The target, a bacterial rhodanese domain-containing protein: MNRSYKGDVTPAECWSALDSDEPAFLVDVRTTAEWNFVGFPLTPAGRAQPLFAEWQTYPSMSVDGSFAARVAEAITAAGGSPASPVYFLCRSGARSMSSAAALTDLGFENCFNILDGFEGPPDEEGHRGQIAGWKATGLPWRQK

The starting design, a 74-residue minibinder: QDYRGVELTAEQGERIARYLQENKPDFSPEEAELFDAYFALDDDKPTFNEVLDLIRGEIGYDISRETMKRLIEQ

Backbone model:
């Protein structure tokens, strides 16, 4: 499968890029249920707030045909441009790859997938957030 | 796997997780919808502990030992 987005980063690499003087954007593409139940990421103090845009929408779980246009509008409204770095976050990395590719197809030049997502894979006992991802890395997040 | 002193095989855990998903004991209508939405993305069946972590954190529900024992029988 050809991936047409700029590259993969770890959550820690994403955090460092967000905590810079040039505007960079975090886009959480998880569902509303995920935001409510397992929390959502925070960005560094004084930097752009996270953008939230569902890649797939319950109950059909269909891909949102307007996704890329809505994200592009939100980035532009927040002072970004097609050159701005944009980091996509999902549960474990799959939806965020597709999301990064979709915005890249729209003309954004620096879209990145965040490896392992917010919760990452389950551990040996079936708990997420323990072995990889935003939570396991210890980056700031908030429960509802 | 172990819950409240009851050891579970992987199959037993999956059965209990499925029961919780299908029956949603004491869930409000809003909680029921959000719970279903949370698990709608996974092709893999959720683990017992994944389901339990969510239910405890958001709904405050613990499955009773009595119910768990009933569900263990196949």
């Amino acid at each position: 499968m050809n991936r047409s987005y700029k590259g993969d980063v770890t959550p820690a690499e994403c955090w460092s890029a967000l905590d810079s003087d040039e505007p960079a954007f975090l886009v959480d593409v998880r569902t509303t249920a995920e935001w409510n139940f397992v929390g959502f990421p925070l960005t560094p103090a004084g930097r752009a707030q996270p953008l939230f845009a569902e890649w797939q929408t319950y109950p059909s779980m269909s891909v949102d045909g307007s996704f890329a246009a809505r994200v592009a509008e939100a980035i532009t409204a927040a002072g970004g441009s097609p050159a701005s770095p944009v980091y996509f976050l999902c549960r474990s990395g799959a939806r965020s790859m597709s999301s990064a590719a979709a915005l890249t197809d729209l003309g954004f030049e620096n879209c990145f997938n965040i490896l392992d997502g917010f919760e990452g894979p389950p551990d040996e006992e079936g708990h997420r957030g323990q072995i990889a991802g935003w939570k396991a890395t210890g980056l700031p997040w908030r429960q509802k | 796997q172990d819950y409240r002193g009851v050891e579970l095989t992987a199959e037993q855990g999956e059965r209990i997780a499925r029961y919780l998903q299908e029956n949603k004991p004491d869930f409000s209508p809003e909680e029921a919808e959000l719970f279903d939405a949370y698990f709608a993305l996974d092709d893999d069946k959720p683990t017992f502990n994944e389901v339990l972590d969510l239910i405890r954190g958001e709904i405050g529900y613990d499955i009773s030992r009595e119910t768990m024992k009933r569900l263990i029988e196949q």

The target site includes a helical stretch carrying Glu34, Phe37 and Val38, along with loops bearing Tyr58, Met61, Arg91, Glu119 to Arg128, Gln143 and Lys144. All structures and binding outcomes here come from computation, not measurement. Every mutation is in the binder, and each variant is built on and compared with the best design so far, initially the starting design.

## Positions 38, 41 and 47

What happens on changing tyrosine 38 to phenylalanine, leucine 41 to arginine and threonine 47 to valine?

Predicted affinity falls. The second helix loses a hydroxyl, while the following loop gains a positive charge and loses a hydroxyl too. Neither the starting design nor this variant is placed reliably on the target, so contacts cannot explain the drop.

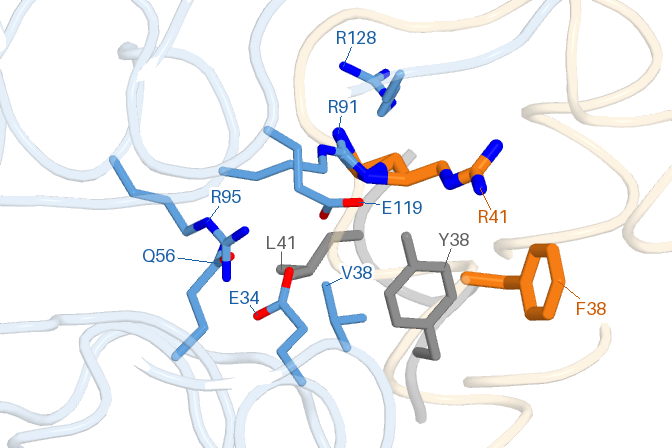
Tyrosine 38 to phenylalanine and leucine 41 to arginine near target Glu34, Val38 and Arg91, with old side chains gray, new ones orange and target residues blue. Here and below, any dashes link polar atoms that lie close in one sampled model; the text goes by what most predictions agree on, which may be fewer bonds.

## Positions 41 and 42

Does it help to change leucine 41 to aspartate and aspartate 42 to glutamate?

Predicted affinity hardly moves. The loop gains an acid and lengthens another, but its position against the target remains uncertain. The starting design stays.

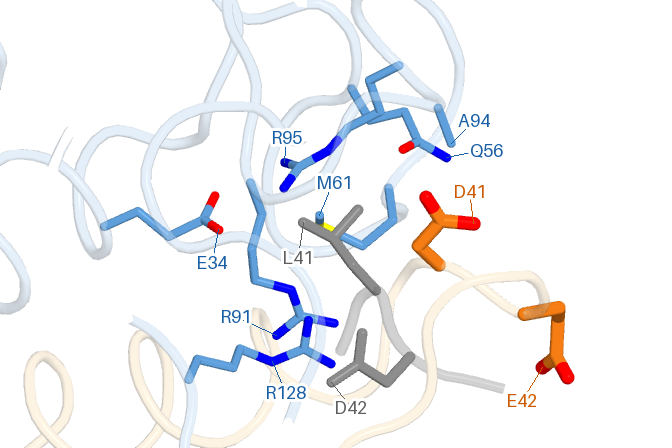
Leucine 41 to aspartate and aspartate 42 to glutamate, with target Glu34, Arg91 and Arg95.

## Positions 49 and 53

What about asparagine 49 to serine together with aspartate 53 to asparagine?

The pair is predicted to impair binding. It shortens one polar side chain on the third helix and neutralizes another. Without a dependable model of the complex, the cause is unclear.

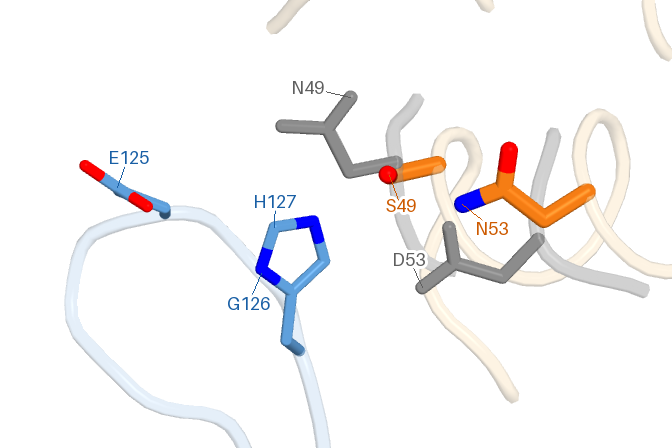
Asparagine 49 to serine and aspartate 53 to asparagine, with target Glu125, Gly126 and His127.

## Position 37

What does alanine 37 to phenylalanine do?

It is predicted to be harmless, though no help. An aromatic ring offers the second helix much more nonpolar surface, yet no convincing docking arrangement emerges. The mutation is not kept.

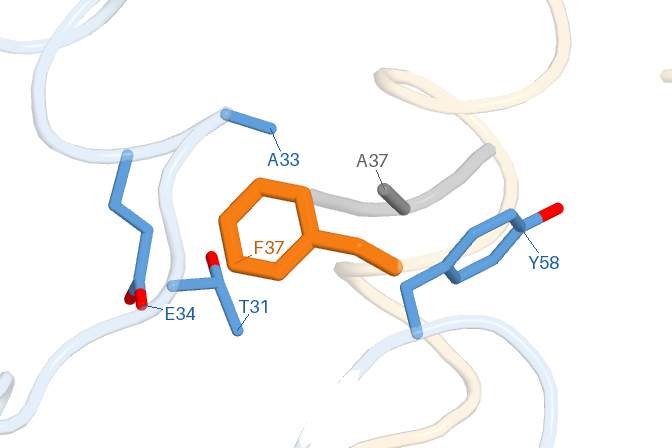
Alanine 37 to phenylalanine, with target Ala33, Glu34 and Tyr58.

## Positions 4 and 17

How do arginine 4 to serine and alanine 17 to leucine fare?

The calculation is indifferent to them. An early loop loses a positive charge and the first helix gains bulk, but the binding mode is still unresolved and both are set aside.

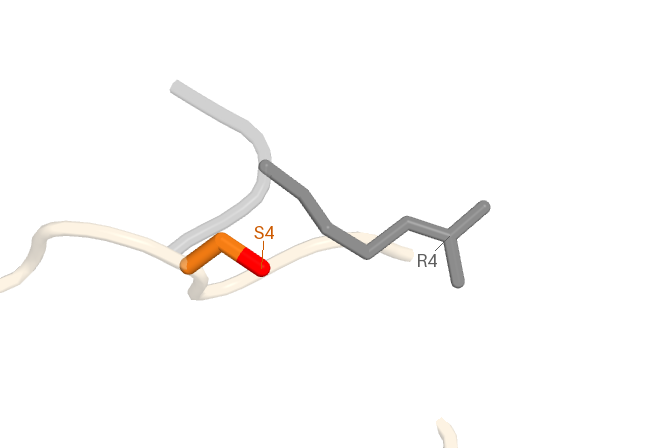
Arginine 4 to serine, with no target residue near enough to draw.

## Position 41

Does leucine 41 to isoleucine make a difference?

Binding is expected to stay about the same. This loop residue remains hydrophobic and only its branch point moves. The binder still has no settled placement, and the starting design stands.

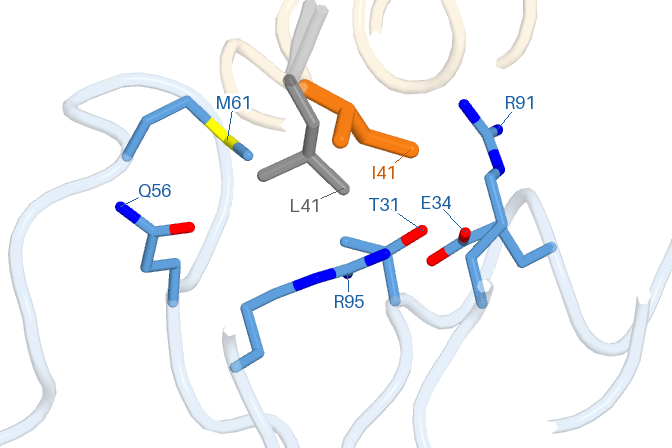
Leucine 41 to isoleucine, with target Thr31, Glu34 and Met61.

## Positions 34, 38 and 58

What follows from leucine 34 to phenylalanine, tyrosine 38 to aspartate and glutamate 58 to aspartate?

The calculation disfavors the combination. The second helix gains one ring and trades another for a charge, while an acid on the third helix shortens. The modelled complex is too uncertain to show which matters.

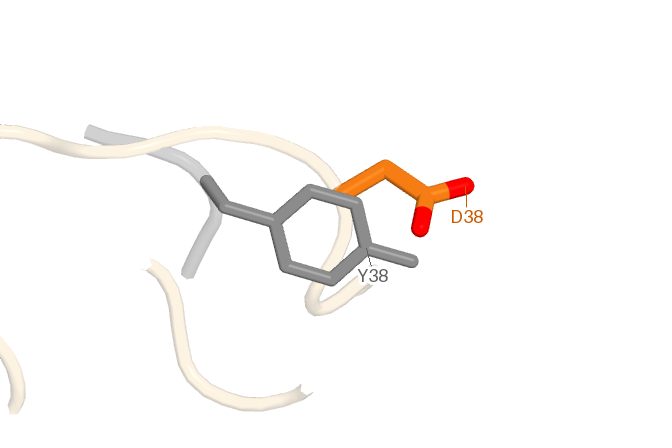
Tyrosine 38 to aspartate, with the old binder overlaid on the new pose and no target residue within drawing range.

## Positions 34, 38 and 54

What if tyrosine 38 to aspartate comes with leucine 34 to alanine and leucine 54 to methionine?

This set is expected to reduce affinity. The second helix loses considerable nonpolar surface, and the third gains a more flexible side chain. Aspartate 38 is shared with the previous variant, but it is never tested alone and neither model gives trustworthy contacts.

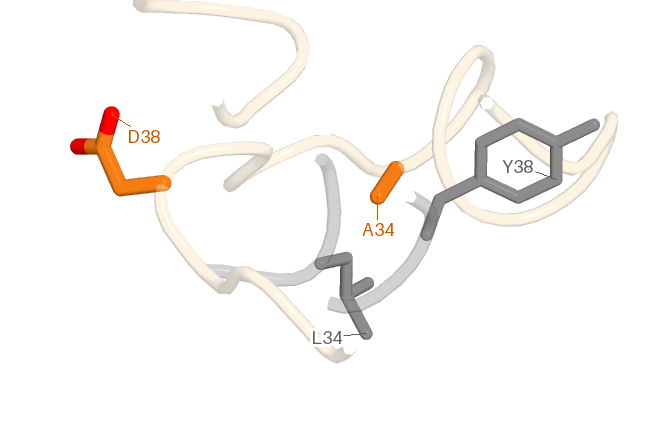
Tyrosine 38 to aspartate and leucine 34 to alanine, with the old binder overlaid on the new pose and no target residue close by.

## Positions 37, 42 and 53

How does the binder respond to alanine 37 to phenylalanine, aspartate 42 to glutamate and aspartate 53 to leucine?

Together they are predicted to be harmful. The first two appear in earlier variants with little effect, which casts suspicion on replacing the third helix's Asp53 with a hydrophobe. That is only an inference, as the docking remains unreliable.

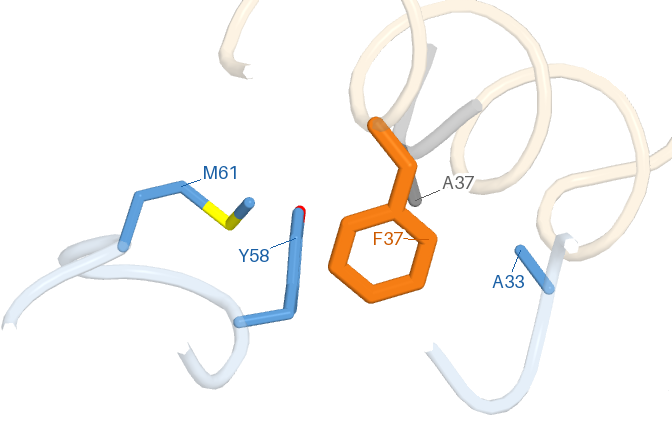
Alanine 37 to phenylalanine, with target Ala33, Tyr58 and Met61.

## Positions 36 and 45

What comes of aspartate 36 to leucine and lysine 45 to proline?

Predicted affinity rises sharply, and the binder now has a defined position on the target. Leu36, on the second helix, only grazes target Tyr58, while the backbone of Pro45 hydrogen-bonds to target Arg128. Proline may stiffen the loop in a useful shape, and removing lysine may ease the approach to that arginine, but the two mutations cannot be credited separately. Both carry forward in the new best design so far.

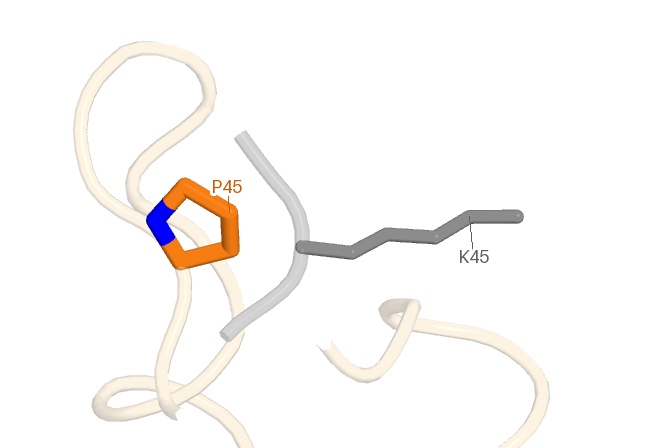
Lysine 45 to proline, with the old binder overlaid on the new pose and no target residue near enough to draw.

## Position 58

What is the effect of glutamate 58 to arginine?

The swap is predicted to improve binding. On the third helix, glutamate lies against target Phe37 and Gln143 and hydrogen-bonds to the latter. Arginine keeps that packing but bonds to the backbone of target Lys144 instead. Because Lys144 ends the target chain as shown, a long, positive hydrogen-bond donor may suit the oxygens there better than an acid does. Arg58 is retained.

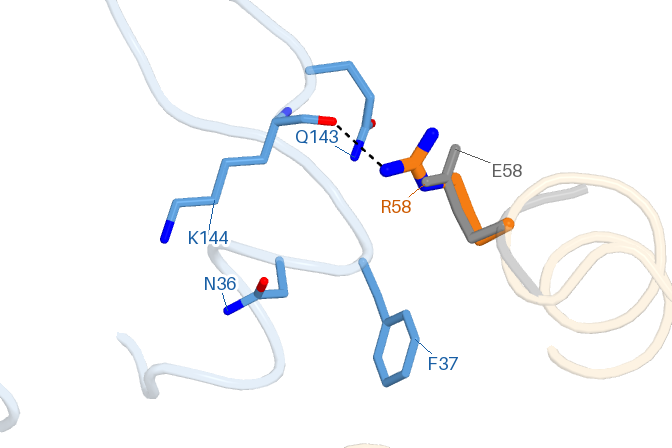
Glutamate 58 to arginine, with target Phe37, Gln143 and Lys144.

## Positions 37 and 41

How does pairing alanine 37 to glycine with leucine 41 to tyrosine turn out?

Predicted affinity falls steeply. Ala37 rests against target Tyr58, whereas glycine only brushes Tyr58 and Ala33. In the loop, Leu41 packs against target Glu34; tyrosine hydrogen-bonds to Glu34 and Thr31 and also reaches Met61, Arg91 and Arg95.

Elsewhere, binder Leu36 settles onto target Tyr58 and binder Arg58 bonds to the backbone of target Asn36, but binder Tyr38 leaves target Glu34. Extra contacts are thus no guarantee of a better prediction. Glycine may loosen the second helix, or the new ring may displace its neighbors. Neither mutation is kept.

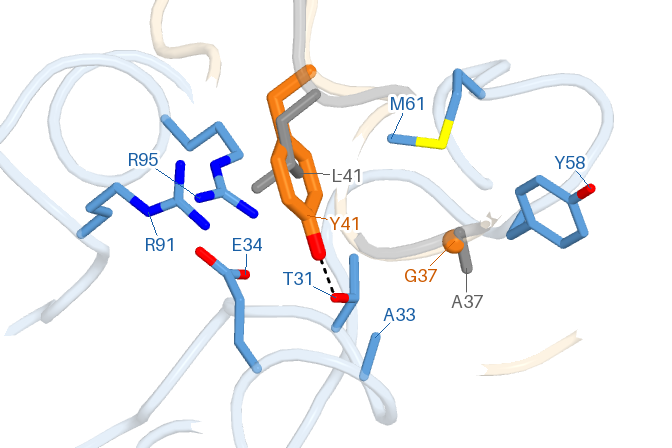
Leucine 41 to tyrosine and alanine 37 to glycine, with target Thr31, Glu34, Tyr58 and Arg91.

## Positions 33 and 40

What results from glutamate 33 to serine plus alanine 40 to leucine?

The calculation strongly disfavors them. Both second-helix positions keep their partners, target Tyr58 for position 33 and target Tyr58 and Met61 for position 40. However, binder Tyr38 loses its packing against target Phe37. Leucine may be too bulky for the space alanine fills and shift the helix, though the serine could also contribute.

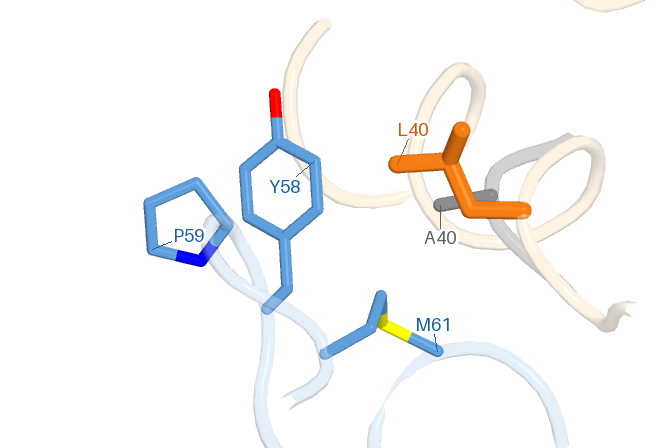
Alanine 40 to leucine, with target Tyr58, Pro59 and Met61.

## Positions 4, 38 and 50

What happens with arginine 4 to glutamate, tyrosine 38 to leucine and glutamate 50 to proline?

They are expected to reduce affinity greatly, and the binder loses its defined placement. Beforehand, Arg4 forms a salt bridge with target Glu125, Tyr38 lies against target Glu34, Phe37 and Val38, and Glu50 pairs with target Arg128 despite sitting near the like-charged Glu119. The mutations reverse a complementary charge, remove a broad ring and replace a paired acid with a helix-disrupting proline. Any of these could account for the loss.

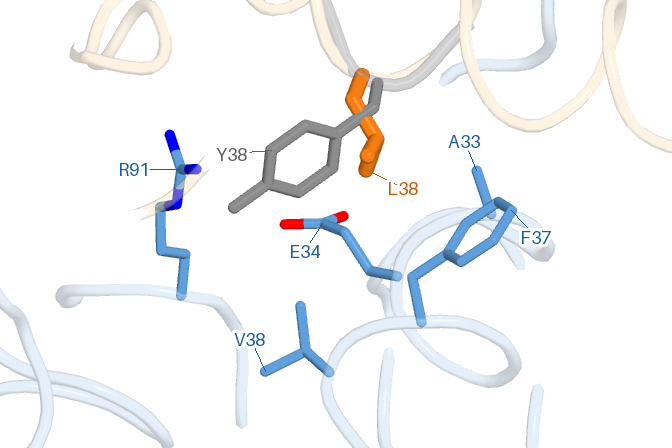
Tyrosine 38 to leucine, with target Glu34, Phe37, Val38 and Arg91.

## Positions 5, 41 and 42

What do glycine 5 to asparagine, leucine 41 to isoleucine and aspartate 42 to proline achieve?

These loop mutations are expected to enhance affinity. Gly5 only skims target Glu125 and Gly126, whereas asparagine packs against target Glu124 and hydrogen-bonds to its backbone. Ile41 keeps leucine's contact with target Glu34. Asp42 has no steady partner, and proline lightly touches target Gln56 and Met61.

The new hydrogen bond and a stiffer loop are plausible contributors. Isoleucine alone makes little difference in the starting design, though that design lacks a defined interface. All three mutations join the best design so far.

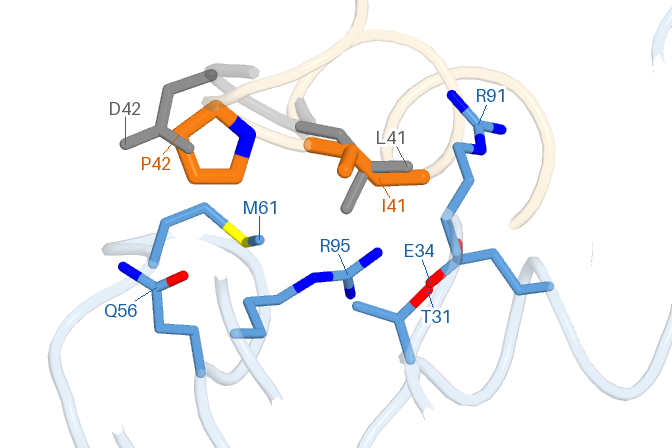
Leucine 41 to isoleucine and aspartate 42 to proline, with target Glu34, Gln56 and Met61.

## Position 49

How does asparagine 49 to tyrosine affect the interface?

It is predicted to be very harmful. From the third helix, Asn49 hydrogen-bonds to the backbone of target Glu125 and packs against target His127. Tyrosine keeps only the packing, and binder Asn5 loses its hold on target Glu124. A new salt bridge between binder Glu50 and target Arg91 does not compensate. This target loop seems to suit an amide of asparagine's reach, which would also fit the earlier decline in the variant containing serine.

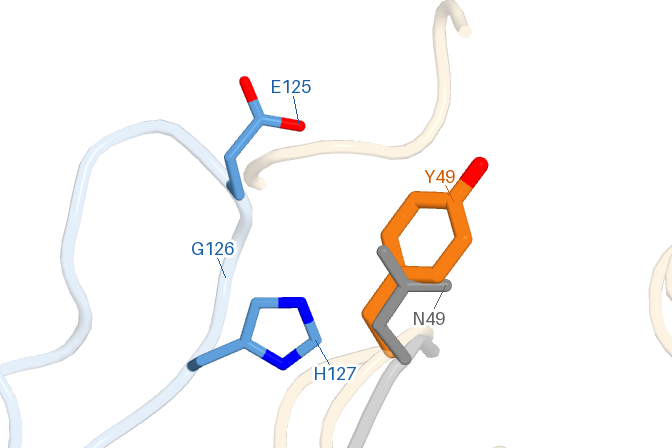
Asparagine 49 to tyrosine, with target Glu125, Gly126 and His127.

## Positions 34 and 36

What about leucine 34 to phenylalanine along with leucine 36 to proline?

The pair is predicted to impair binding severely. Phe34 meets the same target residues as leucine, namely Thr32, Ala33, Asn36 and Phe37, and position 36 still only grazes target Tyr58. Binder Phe35 gains contact with target Phe37 and binder Glu50 pairs with target Arg91, but binder Glu33 slips off target Tyr58. These shifts explain little by themselves. Proline may distort the second helix, or the larger ring may fit poorly.

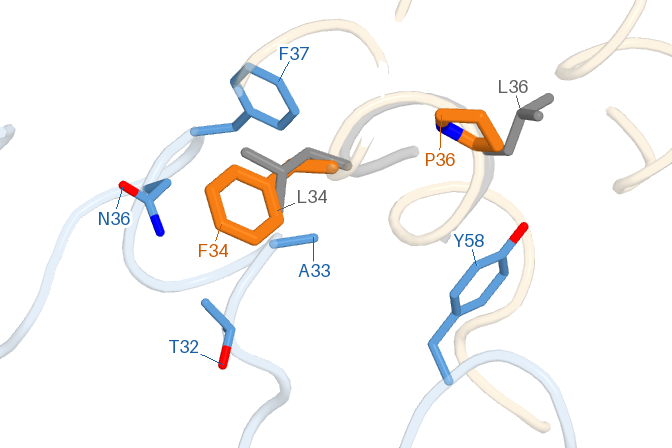
Leucine 34 to phenylalanine and leucine 36 to proline, with target Ala33, Asn36, Phe37 and Tyr58.

## Positions 50 and 54

What is the result of glutamate 50 to proline and leucine 54 to aspartate?

Predicted affinity falls dramatically, and the complex can no longer be modelled with confidence. Glu50 had its salt bridge with target Arg128, and Leu54 lay against target Phe37. Proline removes that charge and may bend the third helix, while aspartate is a poor partner for a nonpolar ring. Both variants containing Pro50 lose their placement, but neither isolates it.

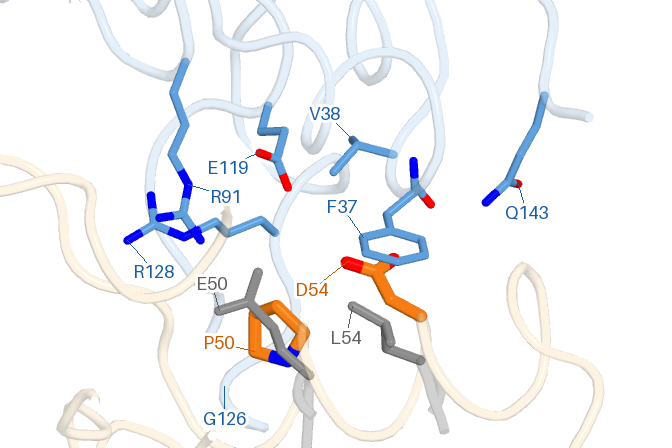
Glutamate 50 to proline and leucine 54 to aspartate, with target Phe37, Glu119 and Arg128.

## The resulting design

The best design overall carries Asn5, Leu36, Ile41, Pro42, Pro45 and Arg58. Its interface is modelled confidently, and its predicted binding is far better than that of the starting design.

Its sequence: QDYRNVELTAEQGERIARYLQENKPDFSPEEAELFLAYFAIPDDPPTFNEVLDLIRGRIGYDISRETMKRLIEQ

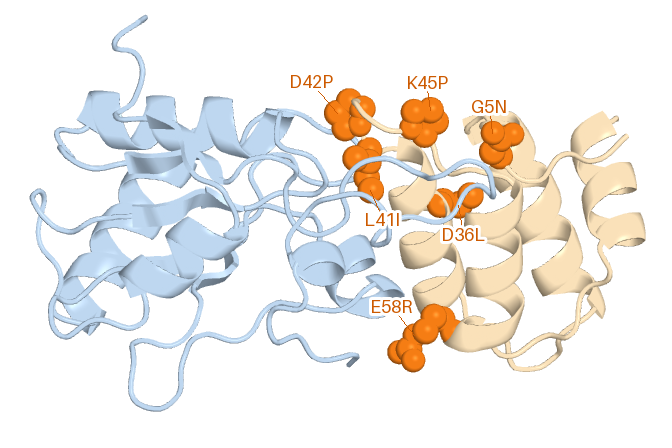
The whole final complex, with the target pale blue, the binder pale orange and side chains that differ from the start shown as orange spheres.

## What this target wants

The predictions favor nonpolar packing around target Phe37, supplied by binder Leu34, Tyr38 and Leu54. Tyr38 also hydrogen-bonds to target Arg91, while binder Arg58 lies along Phe37 and reaches the backbone of target Lys144. Near target Tyr58 and Met61, small alanines at binder positions 37 and 40 appear to fit, and an aliphatic side chain at 41 rests against target Glu34.

The target loop from Glu124 to Arg128 calls for polar partners in the models. Binder Asn5, Thr47 and Asn49 hydrogen-bond to its backbone, Arg4 pairs with target Glu125, and Asp53 bonds to target His127. Binder Asp44 and Glu50 form salt bridges with target Arg128, and Asp44 also bonds to target Arg91 and Ser92.

Proline features in favored variants at loop positions 42 and 45, but in strongly disfavored ones at helical positions 36 and 50. The calculations argue most directly against tyrosine at 49. More tentatively, since these changes come in combinations, they also discourage glycine at 37, extra bulk at 34, 40 or 41, loss of Tyr38, and acids at 4 or 54.